Researcher: The target is a bacterial DUF4258 domain-containing protein, with the sequence: MWDERLVGAIVRAAREDLQQQKWARDFADKLKERGITISLLNRAIIDADAIVLYRHKGRYVIGFCHERLQIIAAWSPRHPSRWVTSFRRPEVLRYLLRAEDAELLWAKG

The starting minibinder is: MTEDEAIRRLAELALRAARGETVEVDPEEFARIRAAIPDGAVVLGEVETEDGRLVTFLIAIADGRVLLFRLDGPRLIFIFDPETGRILRTERPR

The two are predicted to dock like this:
Amino acid sequence: MWDERLVGAIVRAAREDLQQQKWARDFADKLKERGITISLLNRAIIDADAIVLYRHKGRYVIGFCHERLQIIAAWSPRHPSRWVTSFRRPEVLRYLLRAEDAELLWAKG
Amino acid sequence: MTEDEAIRRLAELALRAARGETVEVDPEEFARIRAAIPDGAVVLGEVETEDGRLVTFLIAIADGRVLLFRLDGPRLIFIFDPETGRILRTERPR
């Protein structure tokens, strides 16, 4: 598992980007279609059960997994960093760990 | 110095340290690098090795320090001392 300092930095950066509406062009539309509010997304970040680094279409992405809410929230740690997508499904951690080059960065105890 | 240039420079220094080189960065150069990257930033830095492989680092500015986490290959953490620009240590994540 990864360093606590990295996890703390990731959470803070992802939340700041959310507050500043730093997201991909279609992010808000995806959330509306999927019934995911910004408030719900913020909970998924703060109370995530696991944080996964993975590769999607050749790019690294960080996914926040909340098992009870069945939410995956995907954030890109590039500059400028930005929110990419979010969606619901059962077994969110298991799903993300099957992604290309997936690595568990942190998991709740 | 641009943010992109600072990120690449940090990744290059970390790669040299990973290869066992003694790395010392001029404190004034390190100050310029640090000033180019926003406090609290988390970004990716990519650097190409001499043999053409890409090595990716996740770079975080946390607690006044610069942390680099190697993503491609052995998991190593490089911590730059904010006062001297020296690498304090390299360690595997727990």
């Amino acid at each position: 598992m990864w360093d606590e300092r990295l996890v703390g930095a990731i959470v803070r950066a992802a939340r700041e980007d959310l507050q500043q509406q730093k997201w991909a062009r279609d992010f808000a539309d995806k959330l509306k279609e999927r019934g995911i509010t910004i408030s719900l997304l913020n909970r998924a970040i703060i109370d995530a059960d696991a944080i996964v680094l993975y590769r999607h279409k050749g790019r690294y992405v960080i996914g926040f997994c909340h098992e009870r809410l069945q939410i995956i929230a995907a954030w890109s740690p590039r500059h400028p960093s930005r929110w990419v997508t979010s969606f619901r499904r059962p077994e969110v951690l298991r799903y993300l760990l099957r992604a290309e080059d997936a690595e568990l960065l942190w998991a709740k105890g | 110095m641009t943010e992109d240039e600072a990120i690449r420079r940090l990744a290059e220094l970390a790669l040299r340290a990973a290869r066992g080189e003694t790395v010392e960065v001029d404190p004034e150069e390190f100050a310029r690098i640090r000033a180019a990257i926003p406090d609290g930033a988390v970004v990716l830095g990519e650097v190409e090795t001499e043999d053409g492989r890409l090595v990716t680092f996740l770079i975080a500015i946390a607690d006044g320090r610069v942390l680099l986490f190697r993503l491609d290959g052995p998991r190593l953490i490089f911590i730059f001392d904010p006062e001297t620009g020296r690498i304090l240590r390299t360690e595997r994540p727990r």

Modeller: Every structure and every verdict on binding here comes from computation, not from experiment.

Researcher: The first design is L44V. The binder's Leu44, in strand 1, lies against the target's Pro77 and Arg78 and makes a backbone-to-backbone hydrogen bond with that proline. What happens?

Modeller: It is a large predicted loss, and the binder can no longer be placed reliably. Valine keeps the same backbone groups, so its shorter, branched side chain is probably a poor fit for this target loop.

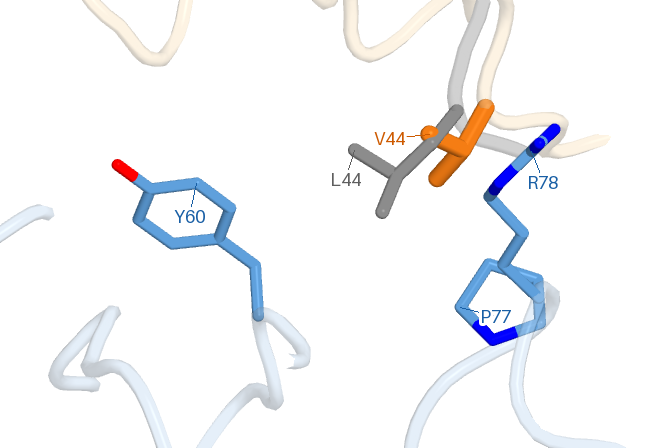
L44V near the target's Tyr60, Pro77 and Arg78, with the old side chain gray, the new one orange and target residues blue. Each close-up shows one of several predicted models, with close polar atoms joined by dashes; only those that persist from model to model count as bonds in the text.

Researcher: What about E3Y, in the binder's first helix? Glu3 only grazes the target's His79.

Modeller: The prediction is essentially unchanged. The tyrosine does rest against His79, but this contact seems to add little. The starting design remains the template.

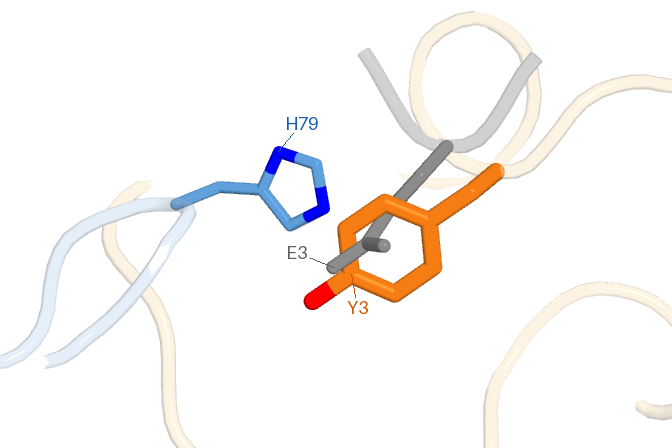
E3Y beside the target's His79.

Researcher: Next is G40S/V43I, both in strand 1. Gly40 brushes the target's Ala9 and Ala13, and Val43 brushes its Pro77.

Modeller: This design is less likely to bind, by the model, and its placement is uncertain. Both substitutions add bulk close to the target, which may crowd the strand, but their effects cannot be separated.

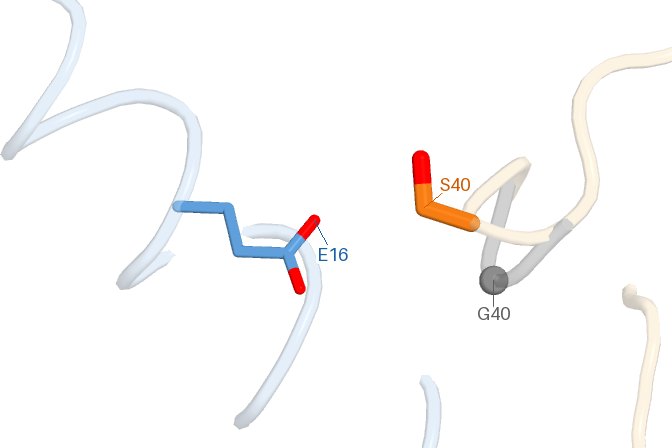
G40S with the target's Glu16.

Researcher: And L58H? Leu58, in strand 2, touches the target's Leu6 and Pro77.

Modeller: A large predicted loss follows, with no dependable binding arrangement. A polar ring is probably a poor replacement for leucine between those nonpolar neighbours.

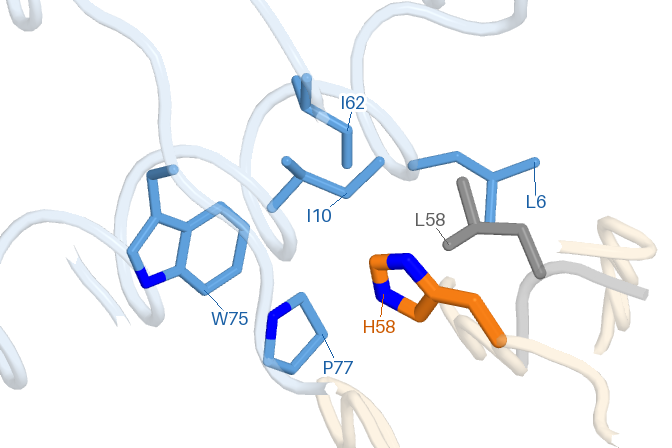
L58H among the target's Leu6, Ile10, Ile62, Trp75 and Pro77.

Researcher: How does R65K/L71I fare? Arg65, in strand 3, is near the target's similarly charged Arg5. Leu71, in the following loop, meets the target's Trp2, Leu53 and Tyr60.

Modeller: The pair gives a predicted loss, and the docking becomes unreliable. Lysine leaves any charge repulsion in place, while isoleucine's different branching may fit the aromatic rings less well. Either substitution could be responsible.

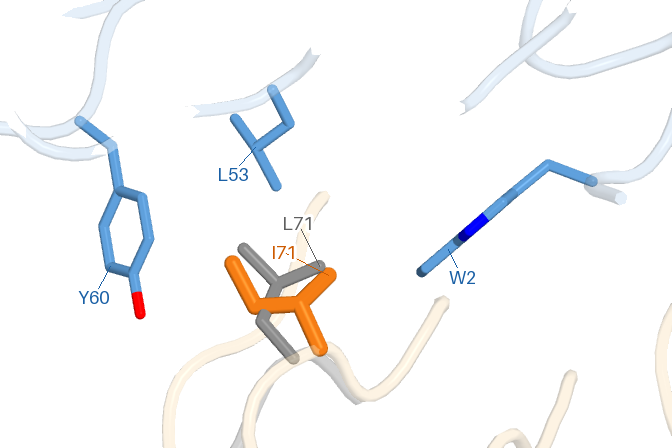
L71I with the target's Trp2, Leu53 and Tyr60.

Researcher: Then R75N. The binder's loop residue Arg75 lies along the target's Trp2 and forms a salt bridge with its Glu103.

Modeller: By the model, it is much less likely to bind, and no trustworthy complex emerges. Asparagine gives up both length and charge, and this design alone cannot say which matters.

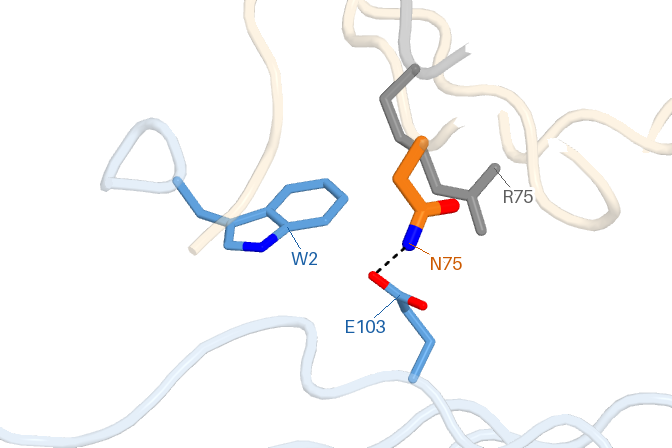
R75N near the target's Trp2 and Glu103.

Researcher: What does L67F/F69K do in strand 3? Leu67 has no lasting contact, while Phe69 touches the target's Trp2, Asp3 and Leu6.

Modeller: It brings a predicted gain and becomes the template. Phe67 now reaches the target's Arg5, and Lys69 stays against Trp2 and Leu6, though not Asp3. An aromatic ring can lie against arginine, and lysine's long chain can lie along tryptophan. Either might help, so the credit belongs to the pair.

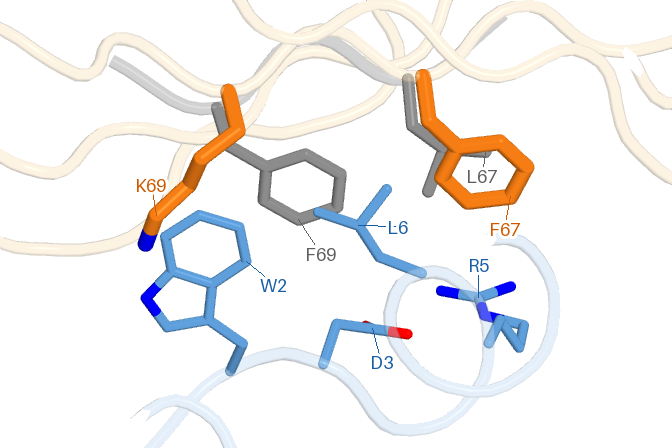
L67F/F69K with the target's Trp2, Asp3, Arg5 and Leu6.

Researcher: On that template, what about L71P? Leu71 now contacts the target's Trp2 and Tyr60.

Modeller: The result is a large predicted loss, with the binder's position unresolved. Proline lacks leucine's reach and restricts the backbone, which may pull the loop away from both rings.

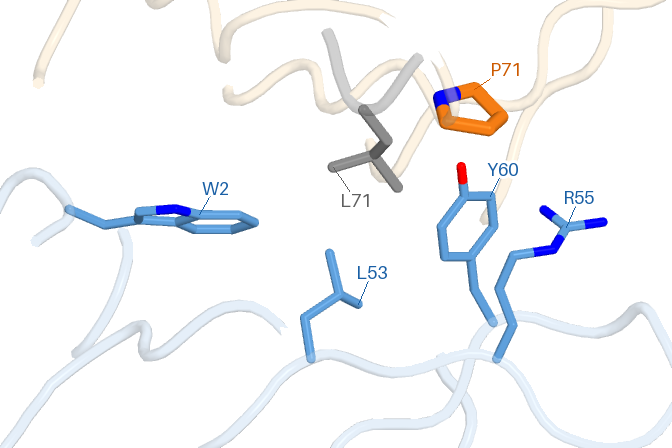
L71P, laid onto the earlier design's pose, with the target's Trp2, Leu53, Arg55 and Tyr60.

Researcher: Next is I77L, in strand 4. The binder's Ile77 sits against the target's Asp3.

Modeller: That design is much more likely to bind, by the model, and takes over as the template. Leu77 still touches Asp3, and the new contacts appear elsewhere. The binder's Leu58 reaches the target's Ile10, Phe67 reaches Leu6, and Asp72 forms a salt bridge with Arg55. Moving the side chain's branch point may let the whole binder settle more snugly.

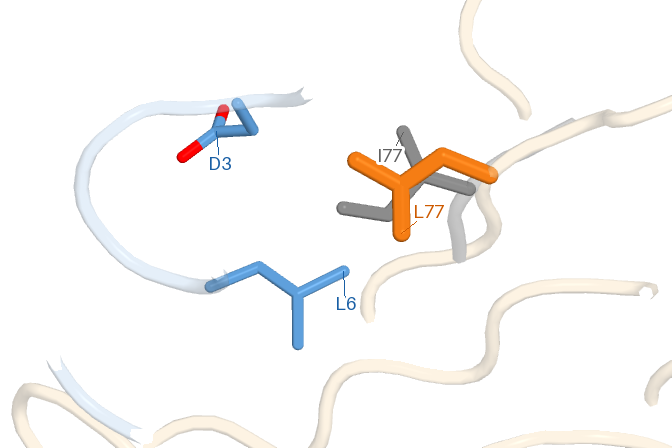
I77L beside the target's Asp3 and Leu6.

Researcher: And K69F/L71P? Lys69 touches the target's Trp2 and Leu6. Leu71 touches Trp2 and Tyr60, and its backbone now hydrogen-bonds to that tyrosine.

Modeller: Here the predicted loss is large, and no convincing docking remains. Proline at 71 was enough for such a loss on the previous template, so this says little about restoring phenylalanine at 69.

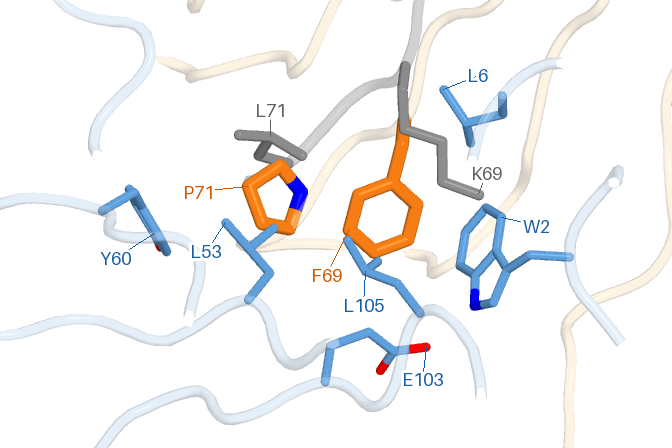
K69F/L71P with the target's Trp2, Leu6, Leu53, Tyr60, Glu103 and Leu105.

Researcher: What about R75Q? In this template, Arg75 lies against the target's Glu103 and forms a salt bridge with it.

Modeller: There is no clear predicted change, so the template stays. Gln75 only skims the target's Trp2 and Glu103. The binder's Leu44 picks up Tyr60 and Leu58 picks up Leu6, while Phe67 leaves Leu6 and Leu71 loses its backbone hydrogen bond. The salt bridge therefore looks dispensable here. Glutamine's extra length may explain why it fares better than asparagine, although the templates differ too.

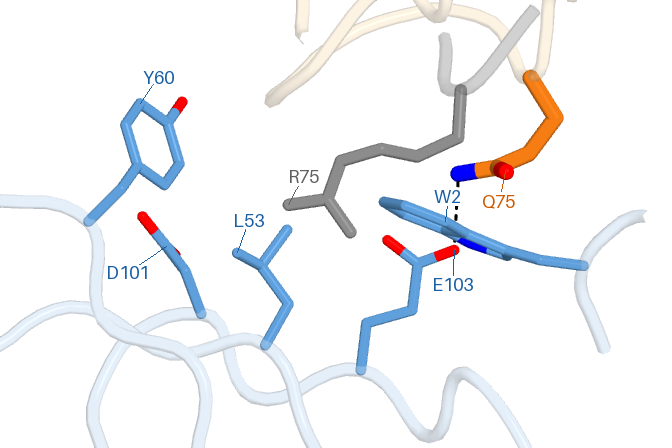
R75Q with the target's Trp2, Leu53, Tyr60, Asp101 and Glu103.

Researcher: Now L71P alone on the current template, where Leu71 meets the target's Trp2 and Tyr60 and has the backbone hydrogen bond to Tyr60.

Modeller: Again it is far less likely to bind, by the model, and cannot be positioned with confidence. The loss therefore needs no change at 69. Proline's short, rigid ring probably cannot preserve the loop's fit against Tyr60.

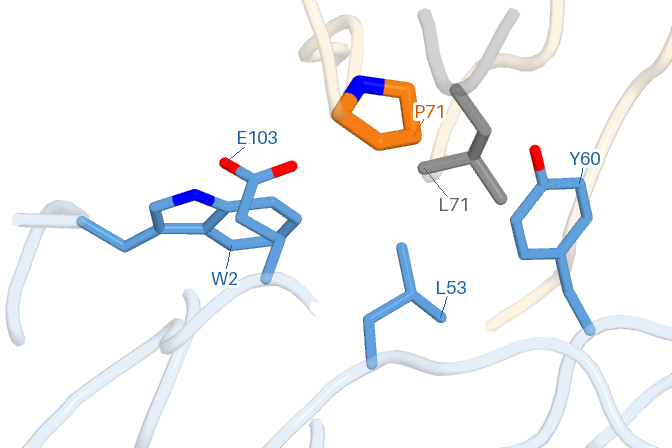
L71P near the target's Trp2, Leu53, Tyr60 and Glu103.

Researcher: Consider V42R/L44S/A60V/R75Y. Val42, in strand 1, nestles against the target's Ala9, Ile10, Ala13 and Trp75, with a backbone hydrogen bond to Arg82. Leu44 holds the target's Pro77, Ala60 in strand 2 grazes its Leu6 and Ala9, and Arg75 pairs with its Glu103.

Modeller: Together they cause a large predicted loss, and the binder shifts. Arg42 takes over the backbone bond to the target's Pro77 and touches His79, while Ser44 loses contact. Val60 presses against Leu6 and Ala9, Tyr75 skims Trp2 and Asp3, and Leu58 reaches Trp2. The binder's Thr56 and Asp72 let go of the target's Tyr60, and Asp72 also loses Arg55. Arginine plausibly cannot occupy valine's nonpolar site, but no substitution is isolated.

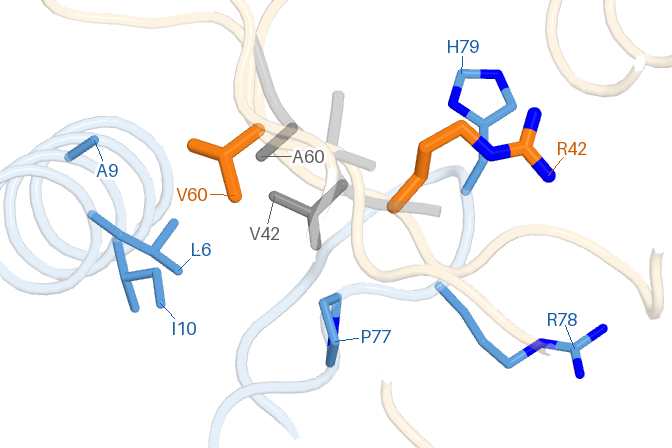
V42R and A60V, with the old binder laid onto the new pose, near the target's Leu6, Ala9, Ile10, Pro77, Arg78 and His79.

Researcher: What of V42L alone, at that same site against the target's Ala9, Ile10, Ala13 and Trp75?

Modeller: This too is a large predicted loss, leaving no reliable placement. Leucine is also nonpolar, so size and shape are the likely problem. The space beside the target's helix seems to suit compact valine.

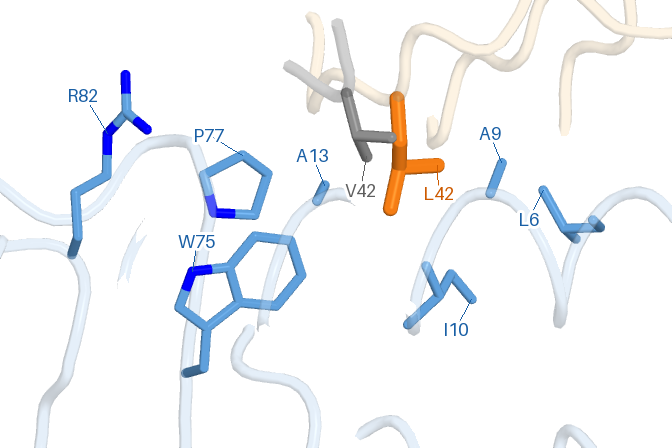
V42L with the target's Leu6, Ala9, Ile10, Ala13, Trp75, Pro77 and Arg82.

Researcher: Then K69E/R86E. Lys69 contacts the target's Trp2 and Leu6, whereas Arg86, in strand 5, has no regular partner on the target.

Modeller: The model finds it less likely to bind. Glu69 keeps Trp2 but loses Leu6, and Glu86 stays out of contact. The binder's Glu46 gains a salt bridge with the target's Arg78 and its Arg92 reaches Trp2, evidently without compensating. A shorter, negative side chain near the target's Asp3 may be unfavorable, though the change at 86 could contribute.

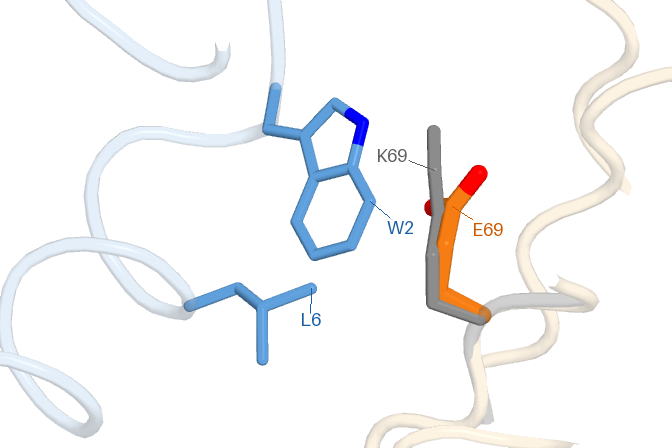
K69E beside the target's Trp2 and Leu6.

Researcher: How about I7L/R70M/F80V/T90S? These lie in the binder's first helix, strand 3, strand 4 and a loop, and none of the old residues consistently touches the target.

Modeller: They yield a predicted gain, making this the new template. The new residues stay out of contact too, and the binder's Leu58 loses the target's Ile10. The contacts do not explain the result, though an effect on the binder's own fold is possible.

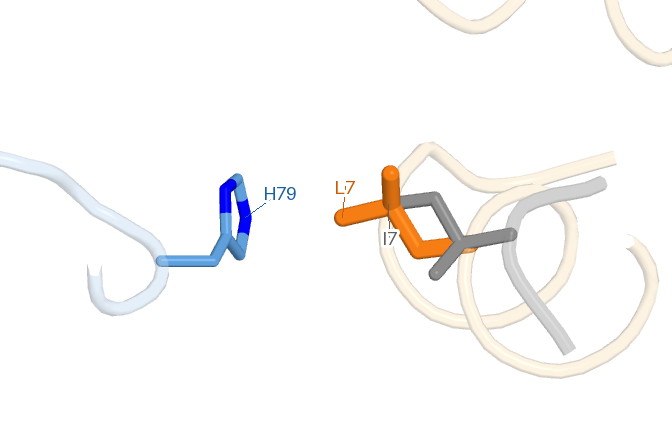
I7L with the target's His79.

Researcher: Next, L44R/D72K. Leu44 has its backbone bond to the target's Pro77 and touches Pro77 and Arg78. The loop residue Asp72 forms a salt bridge with the target's Arg55, and both touches and hydrogen-bonds to its Tyr60.

Modeller: Binding is much less likely, by the model, and the complex is ill-defined. Each substitution brings a positive charge toward a target arginine, and lysine cannot keep the salt bridge. Repulsion is a plausible cause, but the share of each is unknown.

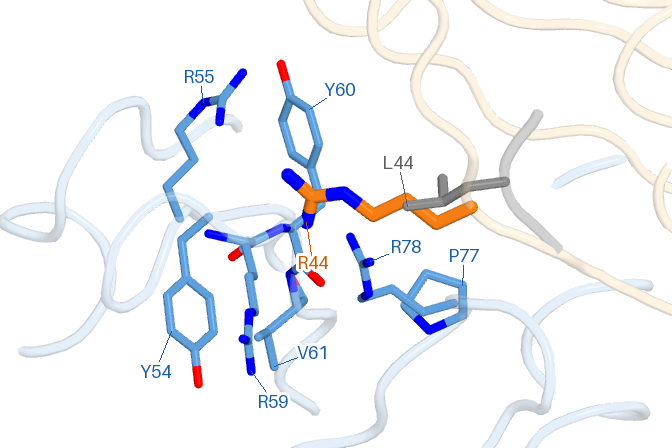
L44R, laid onto the earlier design's pose, with the target's Tyr54, Arg55, Arg59, Tyr60, Val61, Pro77 and Arg78.

Researcher: And E3V/V42L/F67L/R75Y? Glu3 brushes the target's His79, Val42 sits against its Ala9, Ile10, Ala13 and Trp75, Phe67 covers its Arg5 and Leu6, and Arg75 pairs with its Glu103.

Modeller: The combination is a large predicted loss. Val3 makes no contact, Leu42 trades the target's Ala9 for Pro77, and Leu67 keeps Arg5 and Leu6. Tyr75 leaves Glu103 to touch Trp2 and hydrogen-bond to Asp3's backbone. The binder's Leu58 regains Ile10, but Leu44 loses its backbone bond to Pro77 and Asp72 no longer rests against Tyr60. Leucine at 42 may push strand 1 out of place, consistent with its effect alone, though the other substitutions may contribute.

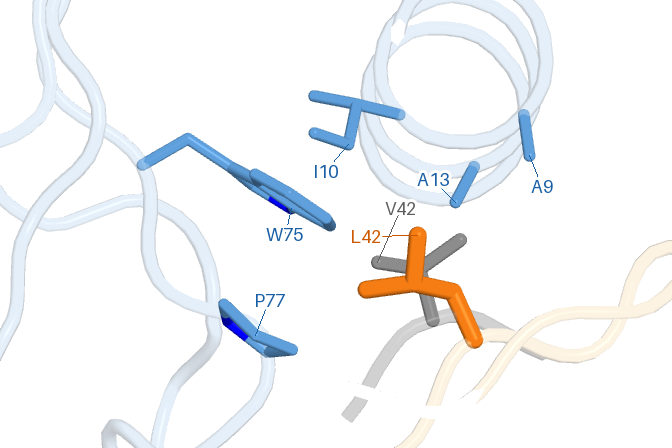
V42L among the target's Ala9, Ile10, Ala13, Trp75 and Pro77.

Researcher: Which design comes out best overall?

Modeller: The one carrying I7L/L67F/F69K/R70M/I77L/F80V/T90S, a large predicted gain over the start, with a confidently modelled interface. Its sequence is: MTEDEALRRLAELALRAARGETVEVDPEEFARIRAAIPDGAVVLGEVETEDGRLVTFLIAIADGRVFLKMLDGPRLLFIVDPETGRILRSERPR

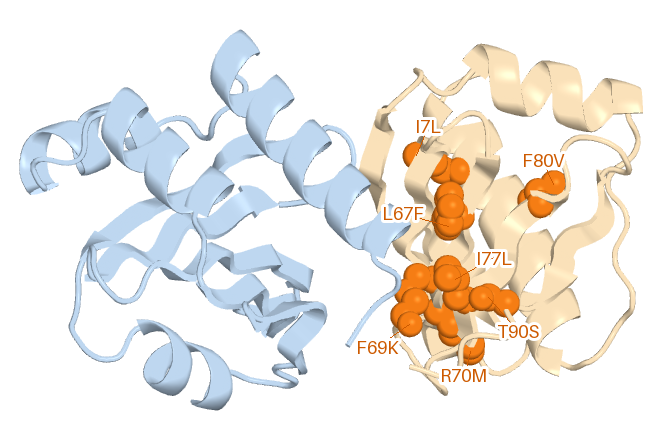
The final complex, with the target pale blue, the binder pale orange and side chains that differ from the start as orange spheres.

Researcher: So what does this target want from a binder?

Modeller: The predictions favor compact valine at binder position 42, against the target's helix and Trp75, and leucine at 44, with its backbone bonded to the target's Pro77. They favor leucine at 71 and aspartate at 72, which hold the target's Trp2, Tyr60 and Arg55, with Thr56 also against Tyr60. Phenylalanine at 67 and lysine at 69, as a pair, suit the target's Trp2, Arg5 and Leu6, and leucine is preferred to isoleucine at binder position 77. At 75, a long polar side chain, arginine or glutamine, serves near the target's Glu103.

The predictions disfavor leucine at 42, valine at 44, histidine at 58, proline at 71 and asparagine at 75. Positive charges at 42, 44 or 72 and a negative charge at 69 also look risky, though that evidence comes only from combined substitutions.